Mutating a minibinder against an ImpA domain-containing protein

The target was an ImpA domain-containing protein from Enterobacterales.

Target sequence, possibly a single domain: MISNIERTLKTGGDPRHFAEFSYLRDEIGKLHHPARPDVDWVRVEQLCLELFRQNGVELQTTVDFTLARTHIAGLAGLCEGLELLAGLISHQWSTLWPPQTHARVELLAWLSDRLQQVWRTMTLCYGDLALVYRAEQTLE

Starting minibinder: MSKDDRDMLEVLEAAYDIQANAKFGPLVPYGSPKDIKRLFSRDFRALLKRAGLNLSDEEIERRVERLFRKFLRENQ

Structure prediction before any mutation:
Amino acid sequence: MISNIERTLKTGGDPRHFAEFSYLRDEIGKLHHPARPDVDWVRVEQLCLELFRQNGVELQTTVDFTLARTHIAGLAGLCEGLELLAGLISHQWSTLWPPQTHARVELLAWLSDRLQQVWRTMTLCYGDLALVYRAEQTLE
Amino acid sequence: MSKDDRDMLEVLEAAYDIQANAKFGPLVPYGSPKDIKRLFSRDFRALLKRAGLNLSDEEIERRVERLFRKFLRENQ
Repeated sequence: MISNIERTLKTGGDPRHFAEFSYLRDEIGKLHHPARPDVDWVRVEQLCLELFRQNGVELQTTVDFTLARTHIAGLAGLCEGLELLAGLISHQWSTLWPPQTHARVELLAWLSDRLQQVWRTMTLCYGDLALVYRAEQTLE
Repeated sequence: MSKDDRDMLEVLEAAYDIQANAKFGPLVPYGSPKDIKRLFSRDFRALLKRAGLNLSDEEIERRVERLFRKFLRENQ
């Protein structure tokens, strides 16, 4: 799934014209809702994949995708999303949407804050340490 | 370093903070801070190289110090 996106990776522009982006914003918006309704992370993932297919890969949707993959698949999902993010920033910086640096920083800061909340609710063990070691070997 | 390079570095540092917390955070209770920092520094340098950013060793170490201090606070 992630390798297919990487193989067909195209730079996405402004996704705000797509209905899927509106639906994605509605689901993610639940995280800020006072009633704290449950987010459907599988739906978030599906909307992100559809936007990647229709529009291409851009930073807002990739951040949402990373968060969804983390909720669905834990550390393995997070590593997949972070690799996609690093690739976008390293290789597509000049054409990346959103175009404003402050917006890009804010997206990553938001993701970091959300992921810390996920980690606070998880218990790590030796198996998780093996996954961390494996991720390190890949980045070498 | 150009303004564009500084902006890119700011975003890369934010991304690196996430990566380092995921990769090294679980090691903090069990590992030597010195050993964790060495791996942290190595990975940060690899990310800068991947992005085509040329920083002096001295500047890299100053940024590693700041980022690693933040990382330790987040994982205590």

All structures and effects here were computed rather than measured, by comparing the interfaces that a model predicted for each design.

1. The mutation G31E, in a binder loop, left computed binding about where it was in the starting design. The glycine had made no stable contact with the target. Glutamate formed a salt bridge with target R134, while binder L39 lost contact with target E136. The starting design remained the current lead.

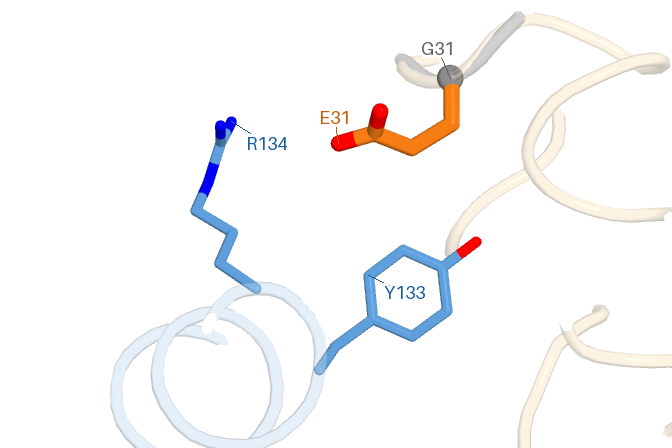
G31E beside target Y133 and R134, with the old side chain in gray, the new one in orange and target residues in blue. Only one of the repeated predictions is pictured each time, with dashes for its possible hydrogen bonds; some don't hold up in repeat predictions, and the text doesn't count them.

2. With R42L, in the binder's second helix, the candidate was about as likely to bind as the current lead, by the model. Arginine had formed salt bridges with target E136 and E140. Leucine found no lasting partner, and binder K23 also left target E136. These charge pairs apparently added little, as is common where water competes for them. The mutation was not kept.

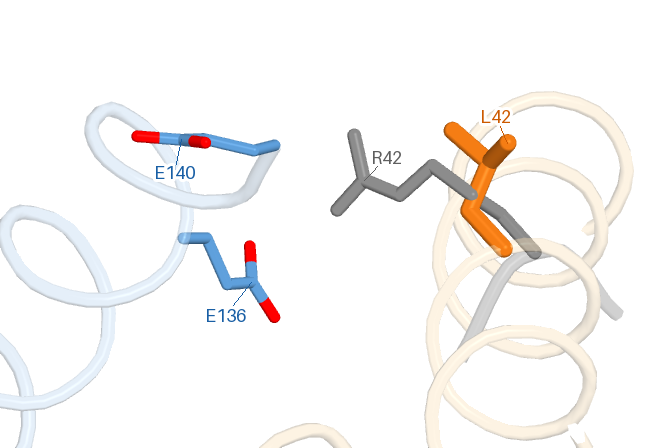
R42L with target E136 and E140.

3. M8N, in the binder's first helix, sent computed binding down sharply. Methionine had rested against target S90 and W93, but with asparagine the model could not place the binder reliably. The shorter side chain may have been unable to reach across to the tryptophan, though there were no trustworthy contacts to confirm this. The candidate was discarded.

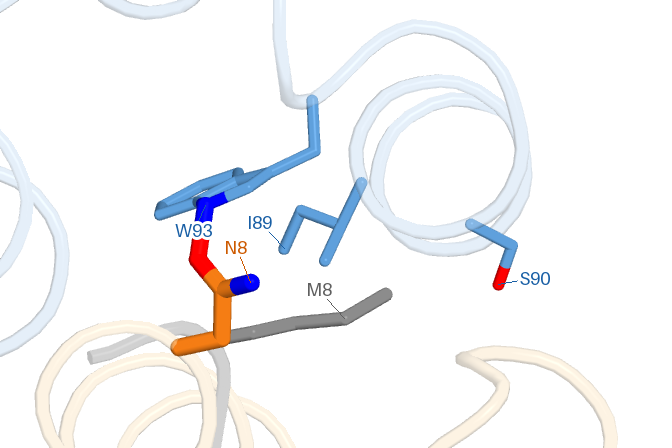
M8N near target I89, S90 and W93.

4. I18Y, further along the same helix, made the candidate far less likely to bind, by the model. Isoleucine had fitted among target L82, L111 and S112, whereas the tyrosine variant had no dependable bound arrangement. A plausible reading is that this largely nonpolar site could not accommodate a bulky aromatic ring. The current lead kept I18.

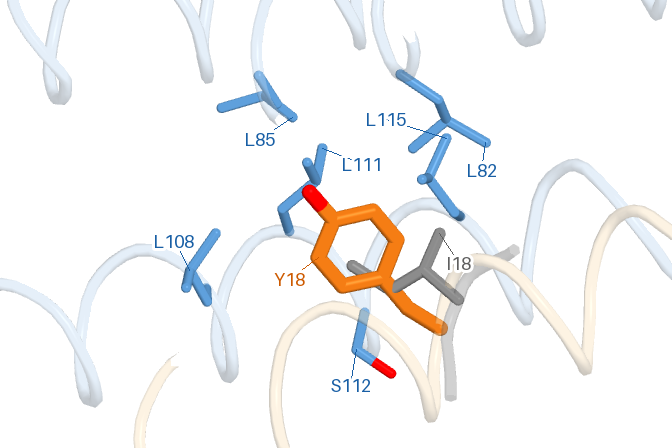
I18Y among target L82, L85, L108, L111, S112 and L115.

5. Computed binding fell steeply with M8R. Like methionine, arginine lay against target W93, and it added a hydrogen bond to the backbone of target S90. However, binder D7 lost its hydrogen bond to target T101. Fitting in the long, charged side chain may have disturbed this end of the helix, and the mutation was dropped.

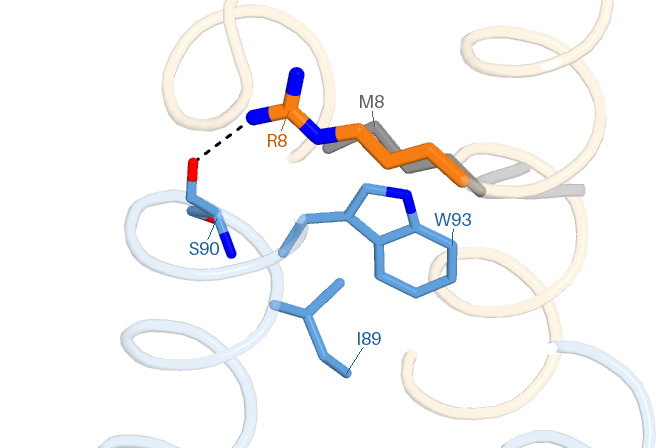
M8R alongside target I89, S90 and W93.

6. E10W, in the first helix, made no appreciable difference to computed binding. Glutamate had touched target V105, and tryptophan extended that contact to target T101 and H102. Binder K23 also gained a salt bridge with target E136. The contacts did not explain why the broader footprint brought no benefit, and the current lead stood.

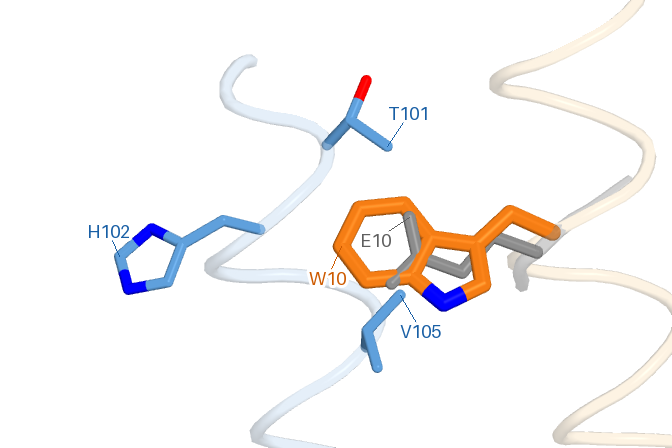
E10W with target T101, H102 and V105.

7. The candidate carrying A22I, also in the first helix, was much less likely to bind, by the model. Alanine had sat against target L78 and W119, of which isoleucine retained only L78. Binder I18 also parted from target L82, and binder L39 from target E136. The larger, branched side chain probably wedged apart surfaces that a methyl group had allowed to meet. Alanine stayed.

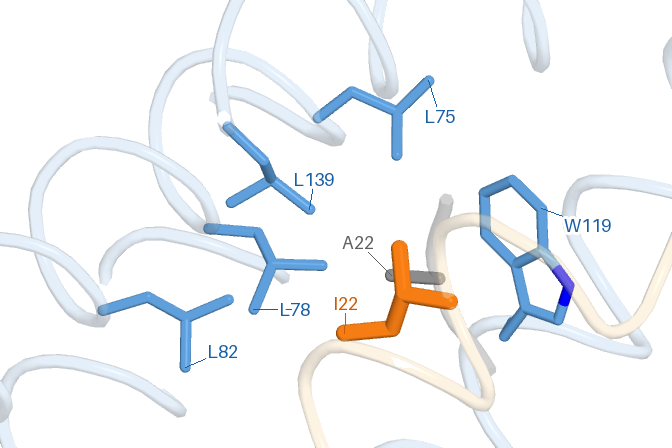
A22I amid target L75, L78, L82, W119 and L139.

8. Computed binding went down with Q19V, in the first helix. Glutamine had reached target L139, while the shorter valine only grazed target L82. In the second helix, binder R50 lost its salt bridge to target E83 and binder A51 its contact with target S90, suggesting a shift in how the binder sat. The mutation was set aside.

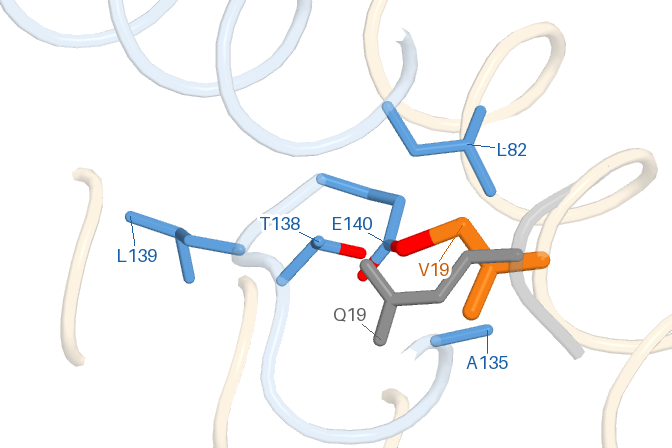
Q19V near target L82, A135, T138, L139 and E140.

9. M8Q raised computed binding by a large margin. Glutamine preserved methionine's contact with target W93 and made hydrogen bonds to the backbone of target I89 and S90, although binder L39 lost touch with target E136. Longer than asparagine and without arginine's charge, glutamine seemed able to satisfy the backbone while still lying against the ring. This candidate became the current lead.

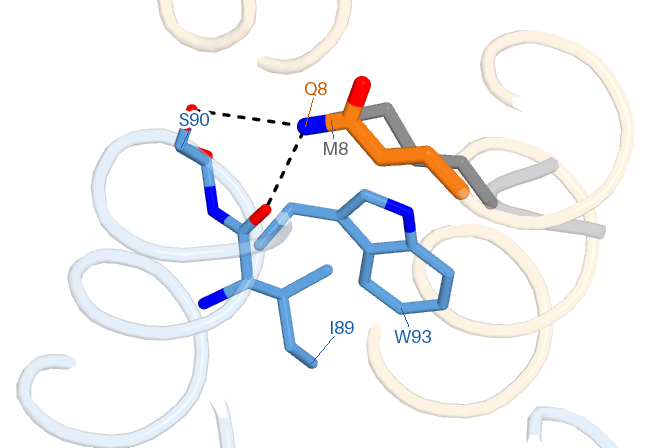
M8Q with target I89, S90 and W93.

10. Adding A15L, in the first helix, made the design more likely to bind, by the model. Alanine had only brushed target I89 and L108. Leucine settled against target L85, A86 and I89, and binder Q19 gained contact with target L82. The added bulk probably filled a nonpolar space that alanine had left open. The current lead now carried both M8Q and A15L.

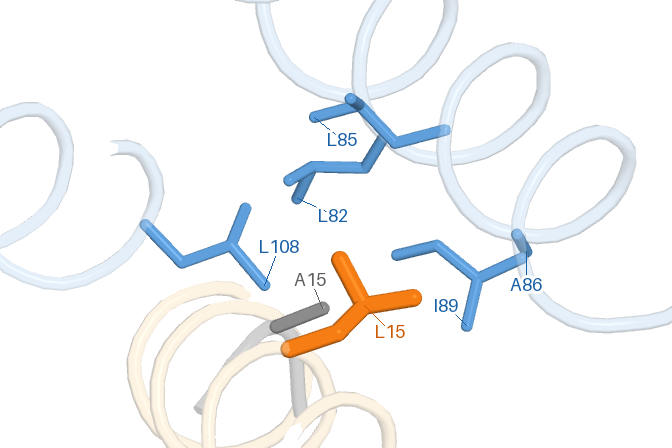
A15L among target L82, L85, A86, I89 and L108.

11. With Q8H, computed binding held about level with the current lead. Histidine kept the contact with target W93 and the hydrogen bond to the backbone of target I89, but not the one to S90. Binder D7 now touched target W93, while binder P26 left target V132. Histidine thus appeared to be a workable alternative as a medium-sized hydrogen bond donor, but glutamine was retained.

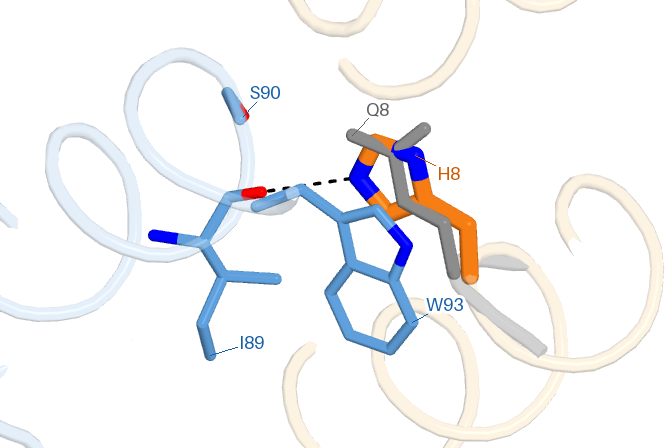
Q8H beside target I89, S90 and W93.

12. R42A left the design neither clearly more nor less likely to bind, by the model. Trimming the arginine removed its salt bridge with target E140, and alanine made no persistent contact in its place. Together with R42L, this suggested that the charge was dispensable. The current lead was unchanged.

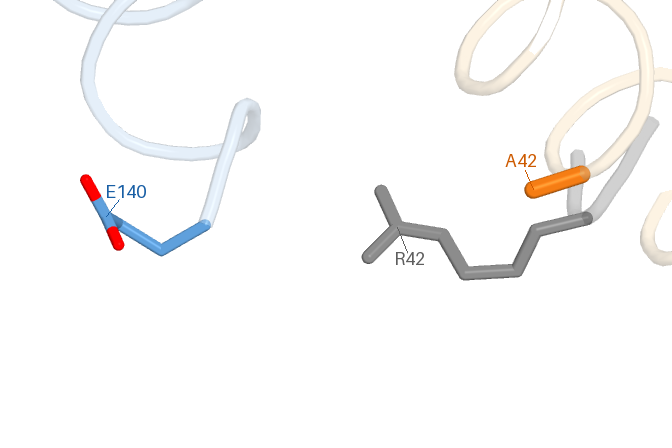
R42A with target E140.

13. I18Q lowered computed binding. Glutamine still touched target L82 and S112, exchanged target L111 for L115, and formed a hydrogen bond to S112. Elsewhere, binder L15 gained target L108, binder P26 moved from target V132 to L129, and binder R50 lost a backbone hydrogen bond with target H91. The new bond may not have repaid the cost of burying a polar amide among leucines. Isoleucine was kept.

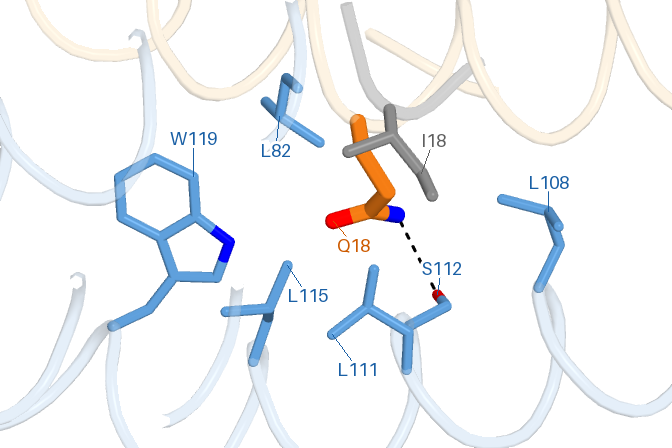
I18Q amid target L82, L108, L111, S112, L115 and W119.

14. Computed binding was essentially unchanged by L12I, in the first helix. Both side chains leaned on target I89, although binder P26 lost its contact with target V132. The position seemed to accept either branching pattern, and the mutation was not carried forward.

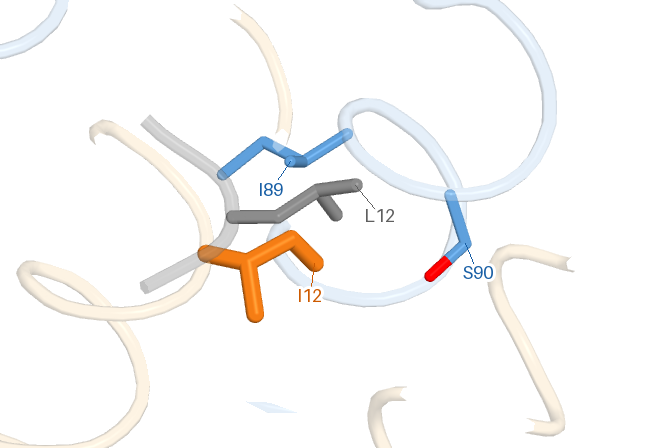
L12I next to target I89 and S90.

15. E74V, in the binder's third helix, gave a candidate about as likely to bind as the current lead, by the model. Glutamate had had no consistent target partner, and valine merely skimmed target Q116, while binder L27 picked up target L129. The position was probably too peripheral to matter much, and glutamate remained.

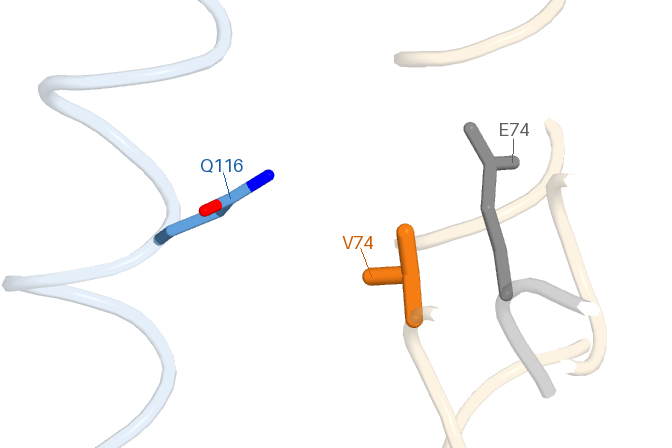
E74V with target Q116.

16. After L39F, in the second helix, computed binding stayed about the same. Leucine had lain against target L139, whereas phenylalanine met target E136, and binder P26 gained contact with target L129. The ring apparently traded one modest contact for another, so it was not adopted.

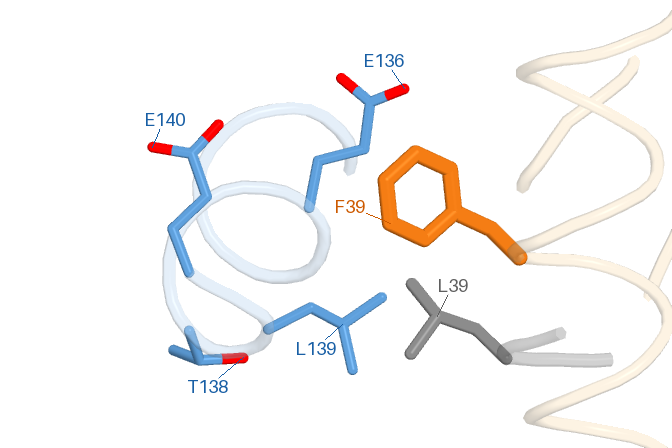
L39F near target E136, T138, L139 and E140.

The best design overall combined M8Q and A15L and was, by the model, far more likely to bind than the starting minibinder, with a confidently predicted interface.

Final sequence: MSKDDRDQLEVLEALYDIQANAKFGPLVPYGSPKDIKRLFSRDFRALLKRAGLNLSDEEIERRVERLFRKFLRENQ

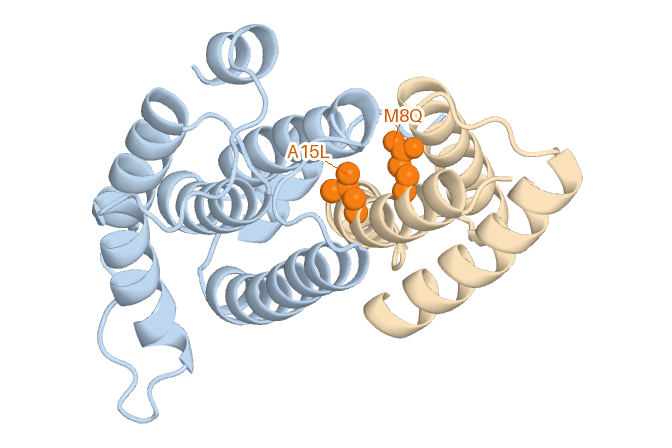
The whole final complex, with the target in pale blue, the binder in pale orange and the side chains changed by M8Q and A15L as orange spheres.

The predictions favored a binder that laid its first helix along the target's nonpolar helical surface. Binder V11, L12, A14, L15 and I18 together covered a patch that included target L82, L85, I89, W93, L108 and L111. Leucine did better than alanine at position 15, isoleucine was the best residue tried at 18, and either leucine or isoleucine served at 12. Position 8 favored glutamine or histidine, which could hydrogen-bond to the target backbone while resting on target W93. Binder D4, D7 and R50 added polar links to target W93, T101 and E83, respectively, though none was tested by mutation.

The predictions argued against asparagine or arginine at binder position 8, tyrosine or glutamine at 18, valine in place of Q19, and isoleucine in place of the small A22. The changes tried at 10, 31, 39, 42 and 74 mattered little, even when they made or broke salt bridges. Computed binding depended most on matching side chain size and polarity to the target along the binding face of the first helix.